Student: The target is UPF0102 protein ET996_03845 from Actinomycetes: MCARRWQMTHGVSDRRETGVSGEDIAAVHLARRGWLIVARNWRCRSGEIDIIARDPDGVLVVVEVKTRRGLGFGDPLESLTYAKVRRLKGLAMEWVRSQEDAVGPVRLDAIGVLLDADAAPRLRHVRNLEQP

The starting minibinder is: MSLEEFLRSLINLFKLALFFLLDFAKELEEEGGASEKGEEQKERFLEQVIFLFIEKIIKFIKENQ

The two are predicted to dock like this:
């Protein structure tokens, strides 16, 4: 299921949001929804994973966060291509191999964060980038 | 990062957590008041926010040794 509807983070950033990152907004959003953050900014030779978390059902999820700032810019998640999703899958598999215990299957999600200087940040969470 | 940038980052994370906490309380009120499950969810959220604060502090310390 794909959640394409934007959610406003009412009152999060009034107009002078400096220092608030899209990753912080995404992490707090997930925590508010009952997710457990496992790791952030995990690095390997091939790249970096923004967020690794367990959803409320215990499913392990690799989350790519895309942040866009400014008026009139499009959906931050429009830049997610097949190639980017495949690369993210590779990074997820590298993280799985680095774990001492088997962690089971991993789902790939993306969160788009739109930071607007004149409005509260907006967030869209797309689940299961590999499609059911 | 400078001390000013760090403090501003912490304040912004606090504001973010506060607004989500208020949203959480509003949702619990609509469900007919506090329940044991709702209180556990609030506690888990607060624990996650504290973890995020700690990560920011550790990162600042390591960057400014």
């Amino acid at each position: 299921m794909c959640a394409r509807r934007w959610q406003m983070t009412h009152g999060v950033s009034d107009r002078r949001e400096t220092g608030v990152s899209g990753e912080d907004i995404a992490a707090v959003h997930l925590a508010r929804r009952g997710w457990l953050i496992v790791a952030r900014n995990w690095r390997c030779r091939s790249g970096e994973i923004d967020i690794i978390a367990r959803d409320p059902d215990g499913v392990l999820v690799v989350v790519e966060v895309k942040t866009r700032r400014g008026l009139g810019f499009g959906d931050p998640l429009e830049s997610l291509t097949y190639a980017k999703v495949r690369r993210l899958k590779g990074l997820a598999m590298e993280w799985v191999r680095s774990q001492e215990d088997a962690v089971g299957p991993v789902r790939l999600d993306a969160i788009g964060v739109l930071l607007d200087a004149d409005a509260a940040p907006r967030l869209r969470h797309v689940r299961n980038l590999e499609q059911p | 990062m400078s001390l000013e940038e760090f403090l501003r980052s912490l304040i912004n994370l606090f504001k973010l957590a506060l607004f989500f906490l208020l949203d959480f309380a509003k949702e619990l009120e609509e469900e007919g008041g506090a329940s044991e499950k709702g209180e556990e969810q609030k506690e888990r959220f607060l624990e996650q926010v504290i973890f995020l604060f700690i990560e920011k502090i550790i990162k600042f310390i390591k960057e400014n040794q």

Tutor: Every structure and change in binding discussed here is a prediction, not a measurement.

Student: Suppose the binder takes N12R+F24D. What happens to binding?

Tutor: Predicted binding decreases. In the starting binder's first helix, N12 hydrogen-bonds to the backbone of target T18 and touches target V20, while F24 rests against target R32. The variant has no reliable pose, so its contacts are unknown. The start remains the incumbent, the design each variant builds on until one beats it.

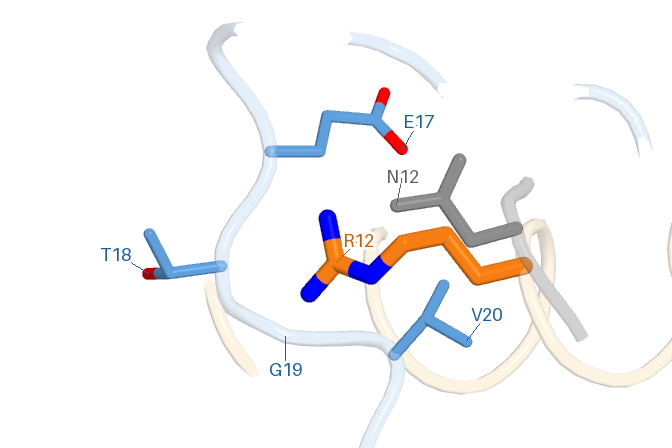
N12R near target T18 and V20, with the old side chain gray, the new one orange and target residues blue. Here and below, any dashes link polar atoms that lie close in one sampled model; a bond that most other predictions lack is treated as absent in the text.

Student: Where does F19S+F45E stand relative to the incumbent?

Tutor: Far behind in predicted binding, with no dependable pose. Binder F19 has no steady contact, but F45, on the second helix, lies against target V28, A31 and R32. Putting a charge on that largely nonpolar patch may be costly, though the pair doesn't isolate it.

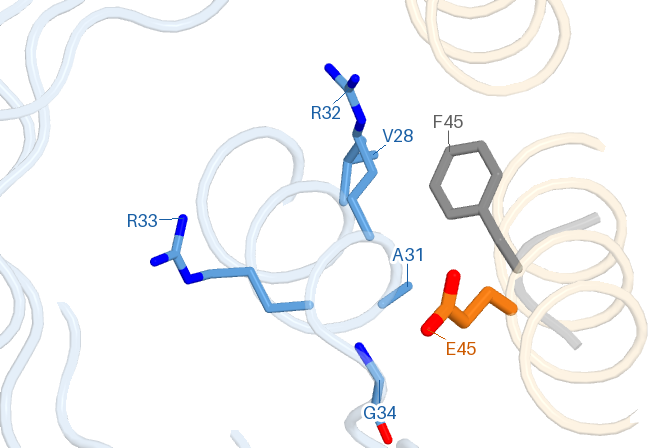
F45E beside target V28, A31 and R32.

Student: Would you expect N12G+F20L to loosen the binder's hold?

Tutor: No, it tightens the predicted hold. Binder G12 gives up the hydrogen bond to target T18 and only grazes V20. Binder L20 keeps target R32 but loses the ring's contacts with V28 and H29. These losses don't explain the gain. Both mutations carry forward.

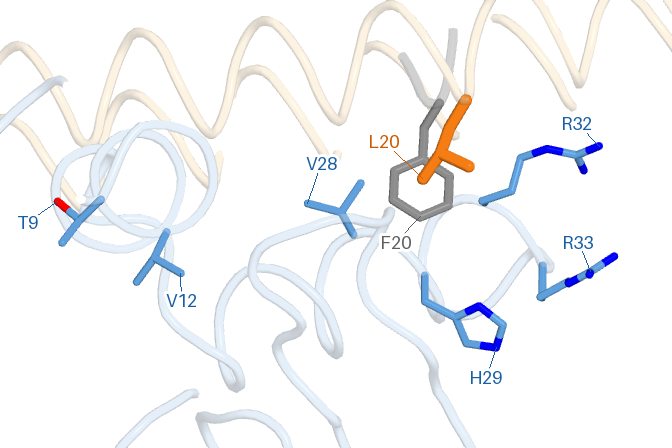
F20L beside target V28, H29 and R32.

Student: Does L20E+F45I weaken binding?

Tutor: No, predicted binding looks unaffected. Binder E20 turns packing against target R32 into a salt bridge and reaches V28. Binder I45 keeps target R32 but loses V28 and A31, while binder F51 gains target I37. Gains and losses may cancel, and a tie leaves the incumbent in place.

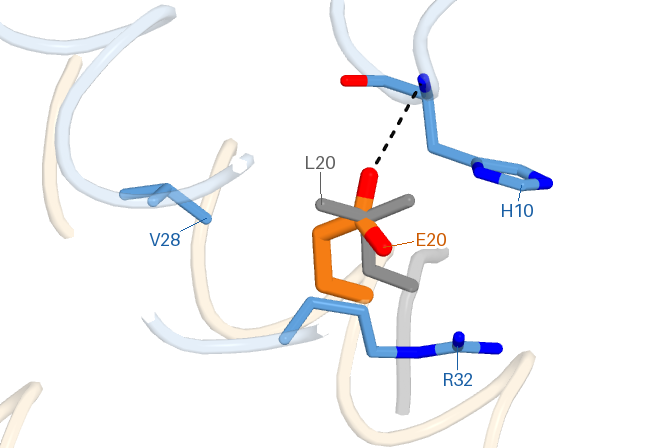
L20E beside target V28 and R32.

Student: Is complex formation favoured or disfavoured by L16V+L52A?

Tutor: Strongly disfavoured in the prediction, with no trustworthy pose. Binder L16 sits against target I25 and V28, and binder L52 against target A27. Both replacements are shorter, so they plausibly fail to reach this hydrophobic face of the target helix.

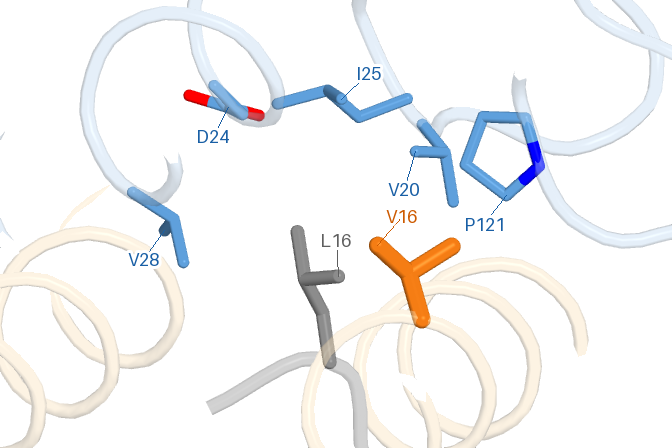
L16V beside target I25 and V28.

Student: What happens to binding with S9N+F24M?

Tutor: Predicted binding increases. Binder N9 keeps serine's contact with target G19 and adds a hydrogen bond to its backbone, perhaps through the amide's longer reach. Binder M24 lies against target R32 as the ring does, and binder Q48 gains a hydrogen bond to target W35's backbone. Both mutations join the incumbent.

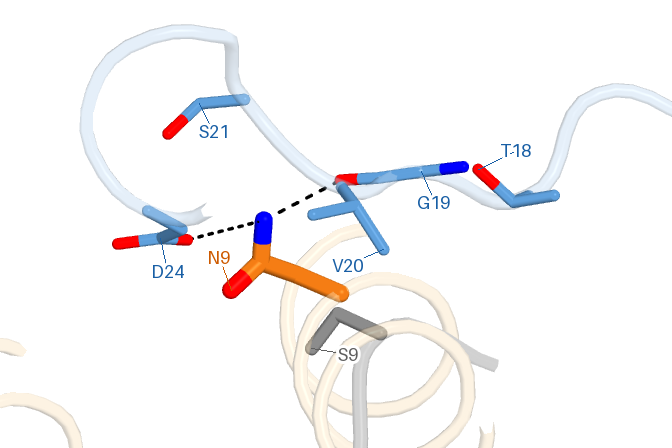
S9N beside target G19 and D24.

Student: Where does I11E+D23E stand?

Tutor: Level with the incumbent in predicted binding. Binder position 11 has no steady contact either way, and E23 preserves aspartate's salt bridge to target R32, as the shared charge suggests it could. Binder R8 slips off target T18 at no evident cost.

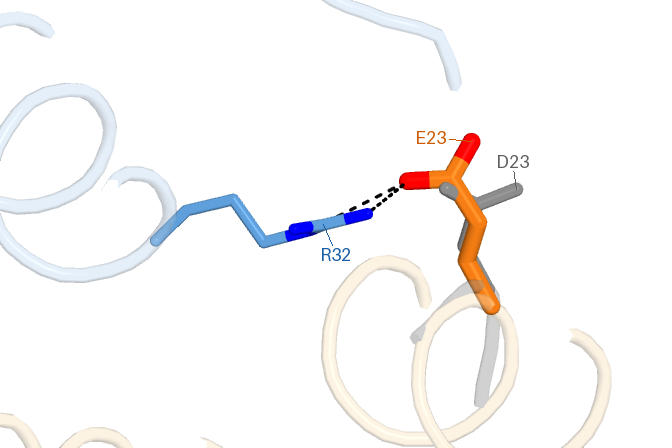
D23E beside target R32.

Student: Would R8K+F19A loosen the hold?

Tutor: No, the predicted hold is about the same. In the incumbent, binder R8 rests on target T18, and binder F19 now lies against target H10 and G11. Their replacements only brush these loop residues. Binder D23's salt bridge and Q48's bond to target W35 also go, so these contacts seem dispensable.

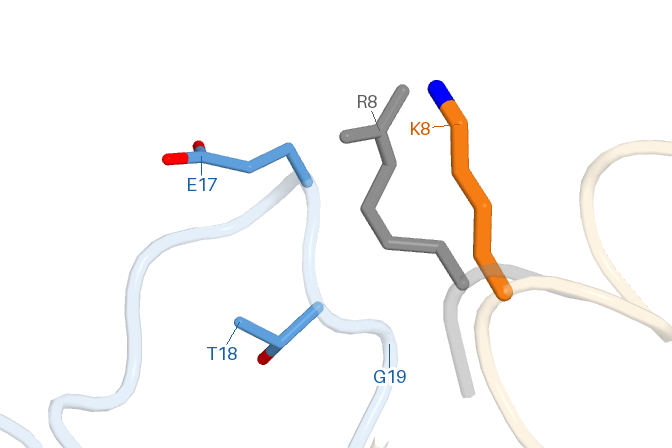
R8K beside target E17, T18 and G19.

Student: Does F19T+L52N favour or disfavour the complex?

Tutor: It is predicted to disfavour it heavily. Binder T19 loses target H10 and G11. Binder L52 skims target A27, V28 and R40, whereas N52 skims only R40. Binder K56 nears that like-charged arginine, while R8's packing, D23's salt bridge and Q48's bond to target W35 disappear. Similar losses are tolerated in the previous variant, so I suspect the polar N52.

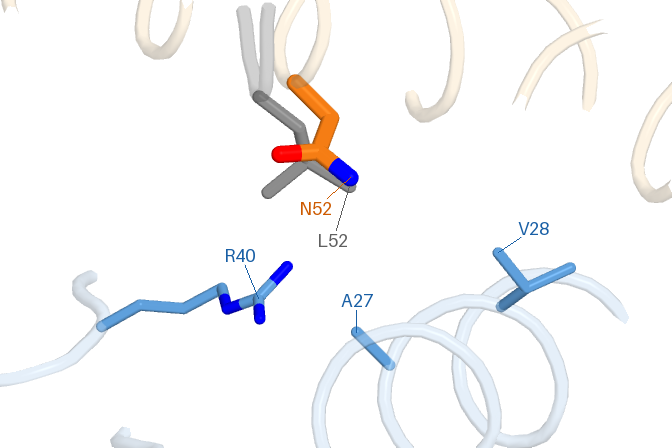
L52N beside target A27, V28 and R40.

Student: Suppose we introduce D23E+L52I. What happens?

Tutor: Predicted binding stays put. Binder E23 retains the salt bridge to target R32, and binder I52 sits more firmly against target A27, although the bond to target W35 goes. That fits position 52 preferring a sizeable hydrophobic side chain.

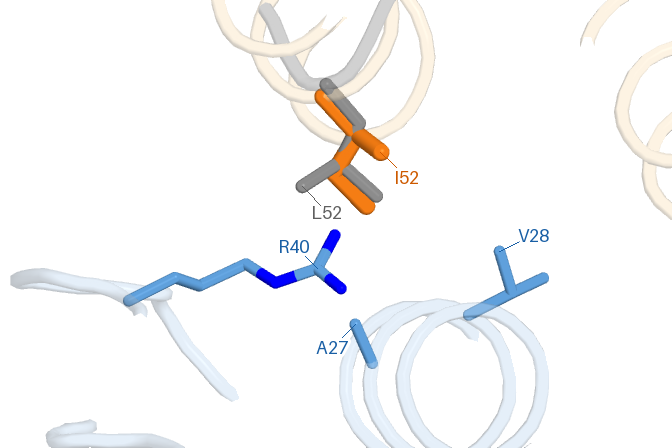
L52I beside target A27, V28 and R40.

Student: How does K15F+F19N compare with the incumbent?

Tutor: They are predicted to be level. Binder F15 loses lysine's faint contact with target V12, and N19 only brushes the loop that F19 lies against. Binder N9's packing, D23's salt bridge and Q48's bond to target W35 go too. A ring at position 19 again seems optional.

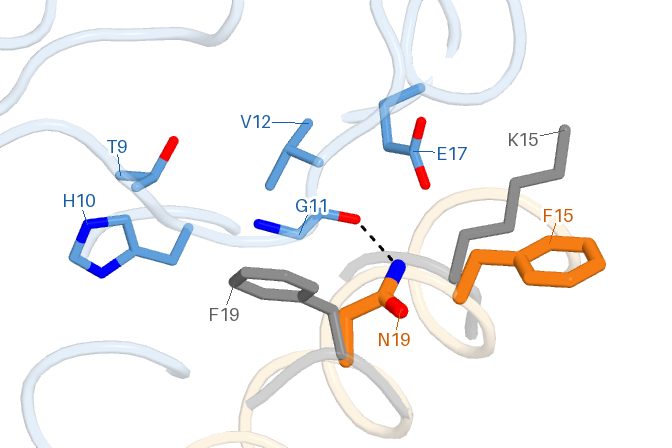
K15F+F19N near target H10, G11 and V12.

Student: Would you expect G12Q+Q48D to loosen the hold?

Tutor: Yes, the predicted hold loosens greatly, leaving no reliable pose. Binder G12 only grazes target T18 and V20, but binder Q48 lies against target A31 and L36 and hydrogen-bonds to the backbone of W35 and I37. Aspartate is shorter and its side chain cannot donate hydrogen bonds, which may matter, as may added bulk at position 12.

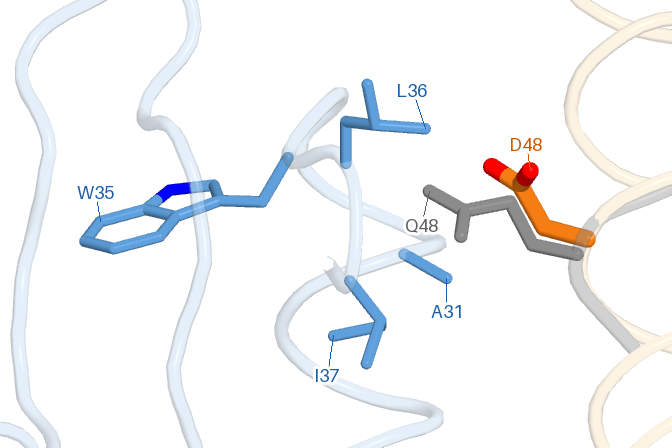
Q48D laid onto the incumbent's pose, beside target A31, W35, L36 and I37.

Student: Does L13F+Q48Y weaken binding?

Tutor: Yes, predicted binding falls sharply. Binder F13 settles against target V28, which leucine only skims. Binder Y48 meets target A27, A31 and I37 and hydrogen-bonds to R40, but loses glutamine's backbone bonds. Binder Q41 gains a bond to target R32's backbone, while binder N9 and L16 lose packing against target G19 and V28, respectively. The new contacts apparently cannot replace the old.

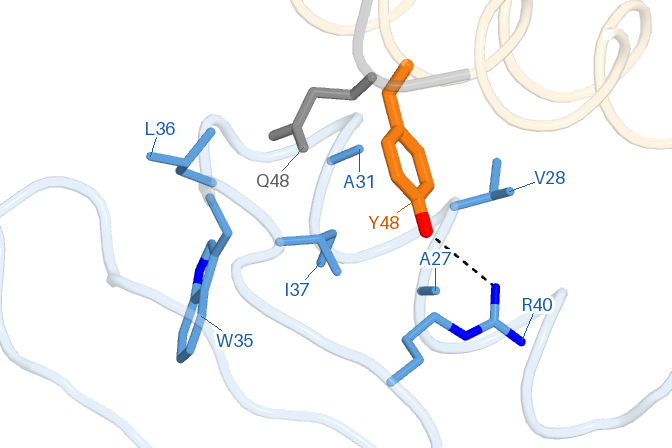
Q48Y beside target A27, A31, I37 and R40.

Student: Is complex formation favoured by Q48K+K56H?

Tutor: It is strongly disfavoured in the prediction, and the pose is uncertain. The binder gives up both Q48's backbone-binding amide and the lysine that forms a salt bridge with target D24. Histidine is shorter than lysine and mostly neutral, so either mutation could be responsible.

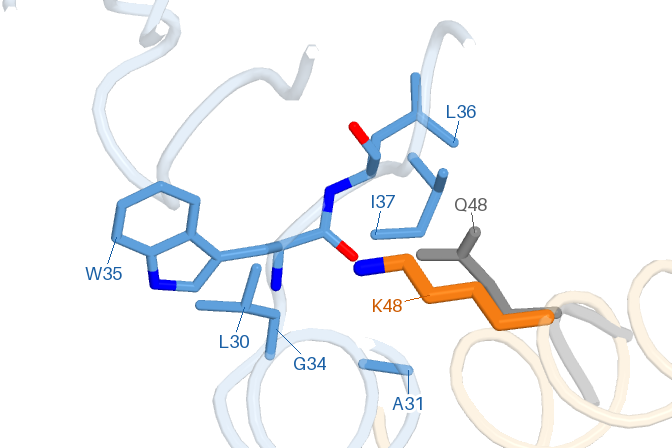
Q48K laid onto the incumbent's pose, beside target A31, W35, L36 and I37.

Student: What does R8K+N9S do to binding?

Tutor: Predicted binding holds steady. Binder K8 trades packing against target T18 for a salt bridge to E17, while binder S9 loses the hydrogen bond to target G19. Binder L52 gains target V28, and the bond to target W35 goes. Either N9 matters little or the new contacts compensate.

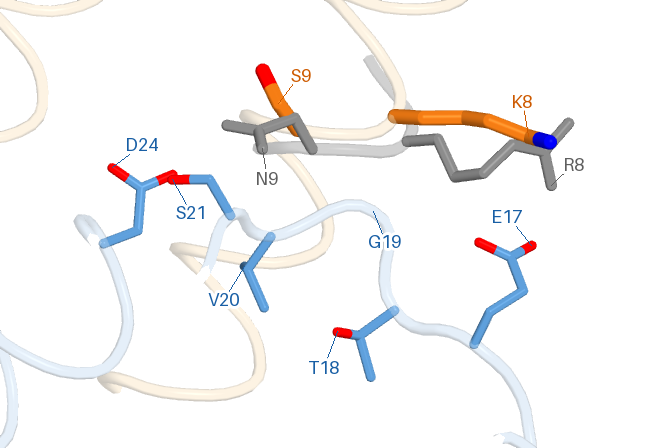
R8K+N9S near target E17, T18 and G19.

Student: Where does R8Q+Q48A stand?

Tutor: Far behind the incumbent in predicted binding. Binder Q8 still rests on target T18, but A48 merely grazes target A31 and has no backbone-binding amide. Since position 8 keeps its contact, losing Q48 is the likelier cause.

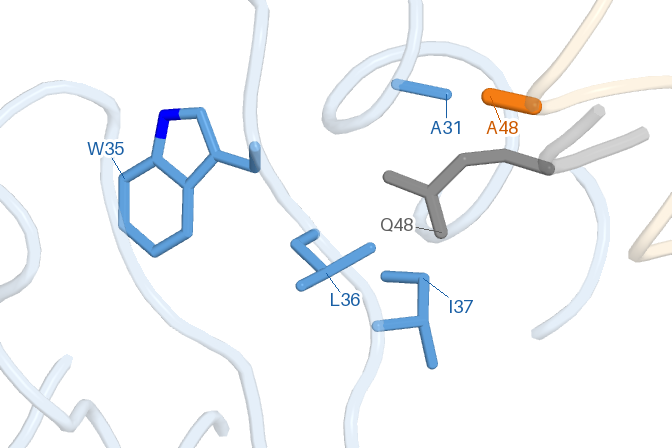
Q48A beside target A31, W35, L36 and I37.

Student: Would L16V+M24E loosen the hold?

Tutor: Yes, the predicted hold is much looser, with no credible pose. Binder L16 covers target I25 and V28, and binder M24 lies along target R32. Both variants containing L16V fare very badly, suggesting that leucine's reach matters, though neither isolates it.

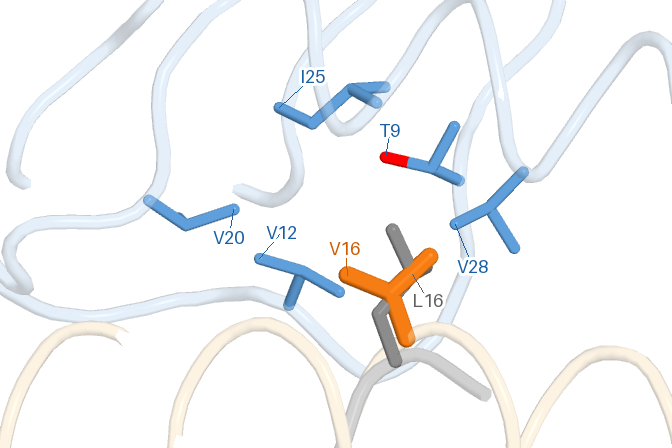
L16V beside target V12, I25 and V28.

Student: Does E27R+Q48N weaken binding?

Tutor: Yes, predicted binding is far weaker. Binder N48 keeps the backbone bonds to target W35 and I37, with packing shifted from L36 to I37. Binder R27, however, replaces a salt bridge to target R32 with a nearby like charge. Binder K56 also nears target R40, and binder R44 meets target G34. Repulsion is a plausible cause, though the shorter amide may contribute.

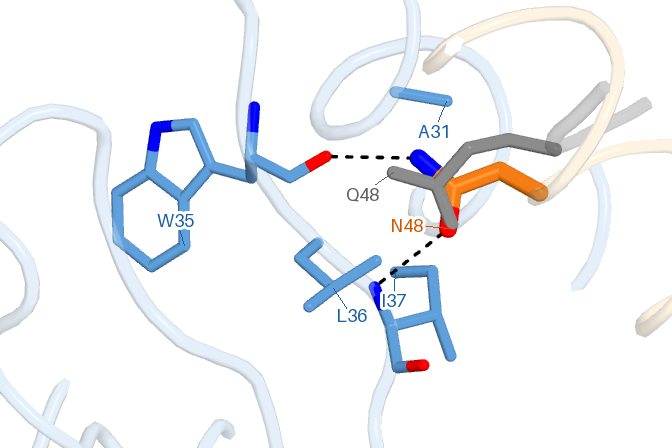
Q48N beside target A31, W35, L36 and I37.

Student: Is complex formation favoured or disfavoured by L13F+F19S?

Tutor: Favoured in the prediction, so this becomes the incumbent. Binder F13 presses against target D24 and V28, which leucine only skims. Binder S19 loses target H10 but keeps G11 and hydrogen-bonds to its backbone. Binder L52 also gains target I37. Together these apparently outweigh binder K56 nearing target R40 and the loss of N9's packing, D23's salt bridge and Q48's bond to target W35. Each mutation also appears in a much poorer variant, which points suspicion at its partner there, Q48Y or F45E.

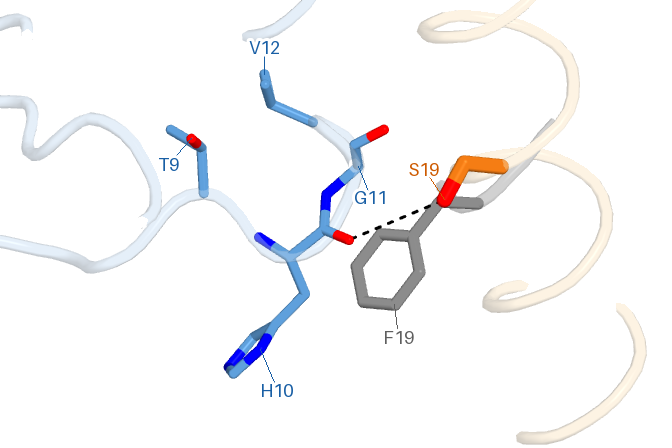
F19S beside target H10, G11 and V12.

Student: Which design is best overall?

Tutor: The one carrying S9N+N12G+L13F+F19S+F20L+F24M. It is predicted to bind far better than the start, with a confidently modelled interface: MSLEEFLRNLIGFFKLALSLLLDMAKELEEEGGASEKGEEQKERFLEQVIFLFIEKIIKFIKENQ

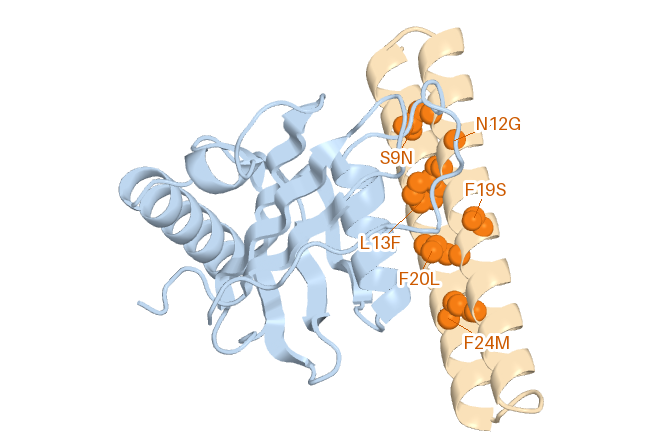
The final complex, with the target pale blue, the binder pale orange and side chains that differ from the start as orange spheres.

Student: What does this target want from a binder?

Tutor: The predictions favour hydrophobic cover for target I25, A27, V28, A31 and neighbouring I37, supplied by binder positions 13, 16, 45 and 52. Phenylalanine suits 13 and leucine 16, while 45 and 52 tolerate isoleucine in the pairs tried. They also favour glutamine at binder position 48, bonded to target I37's backbone. Every variant replacing it falls far behind.

Around target R32, the favoured binder offers nonpolar L20 and M24 and acidic E27. Binder K56 pairs with target D24, while the small polar N9 and S19 reach the target's loop backbones. Binder positions 8, 11, 15 and 19 look more forgiving.

The predictions argue against shortening binder L16, making 52 small or polar, charging 45, making 24 acidic, or putting a positive charge at 27. Because the mutations come in pairs, each of these preferences remains an inference.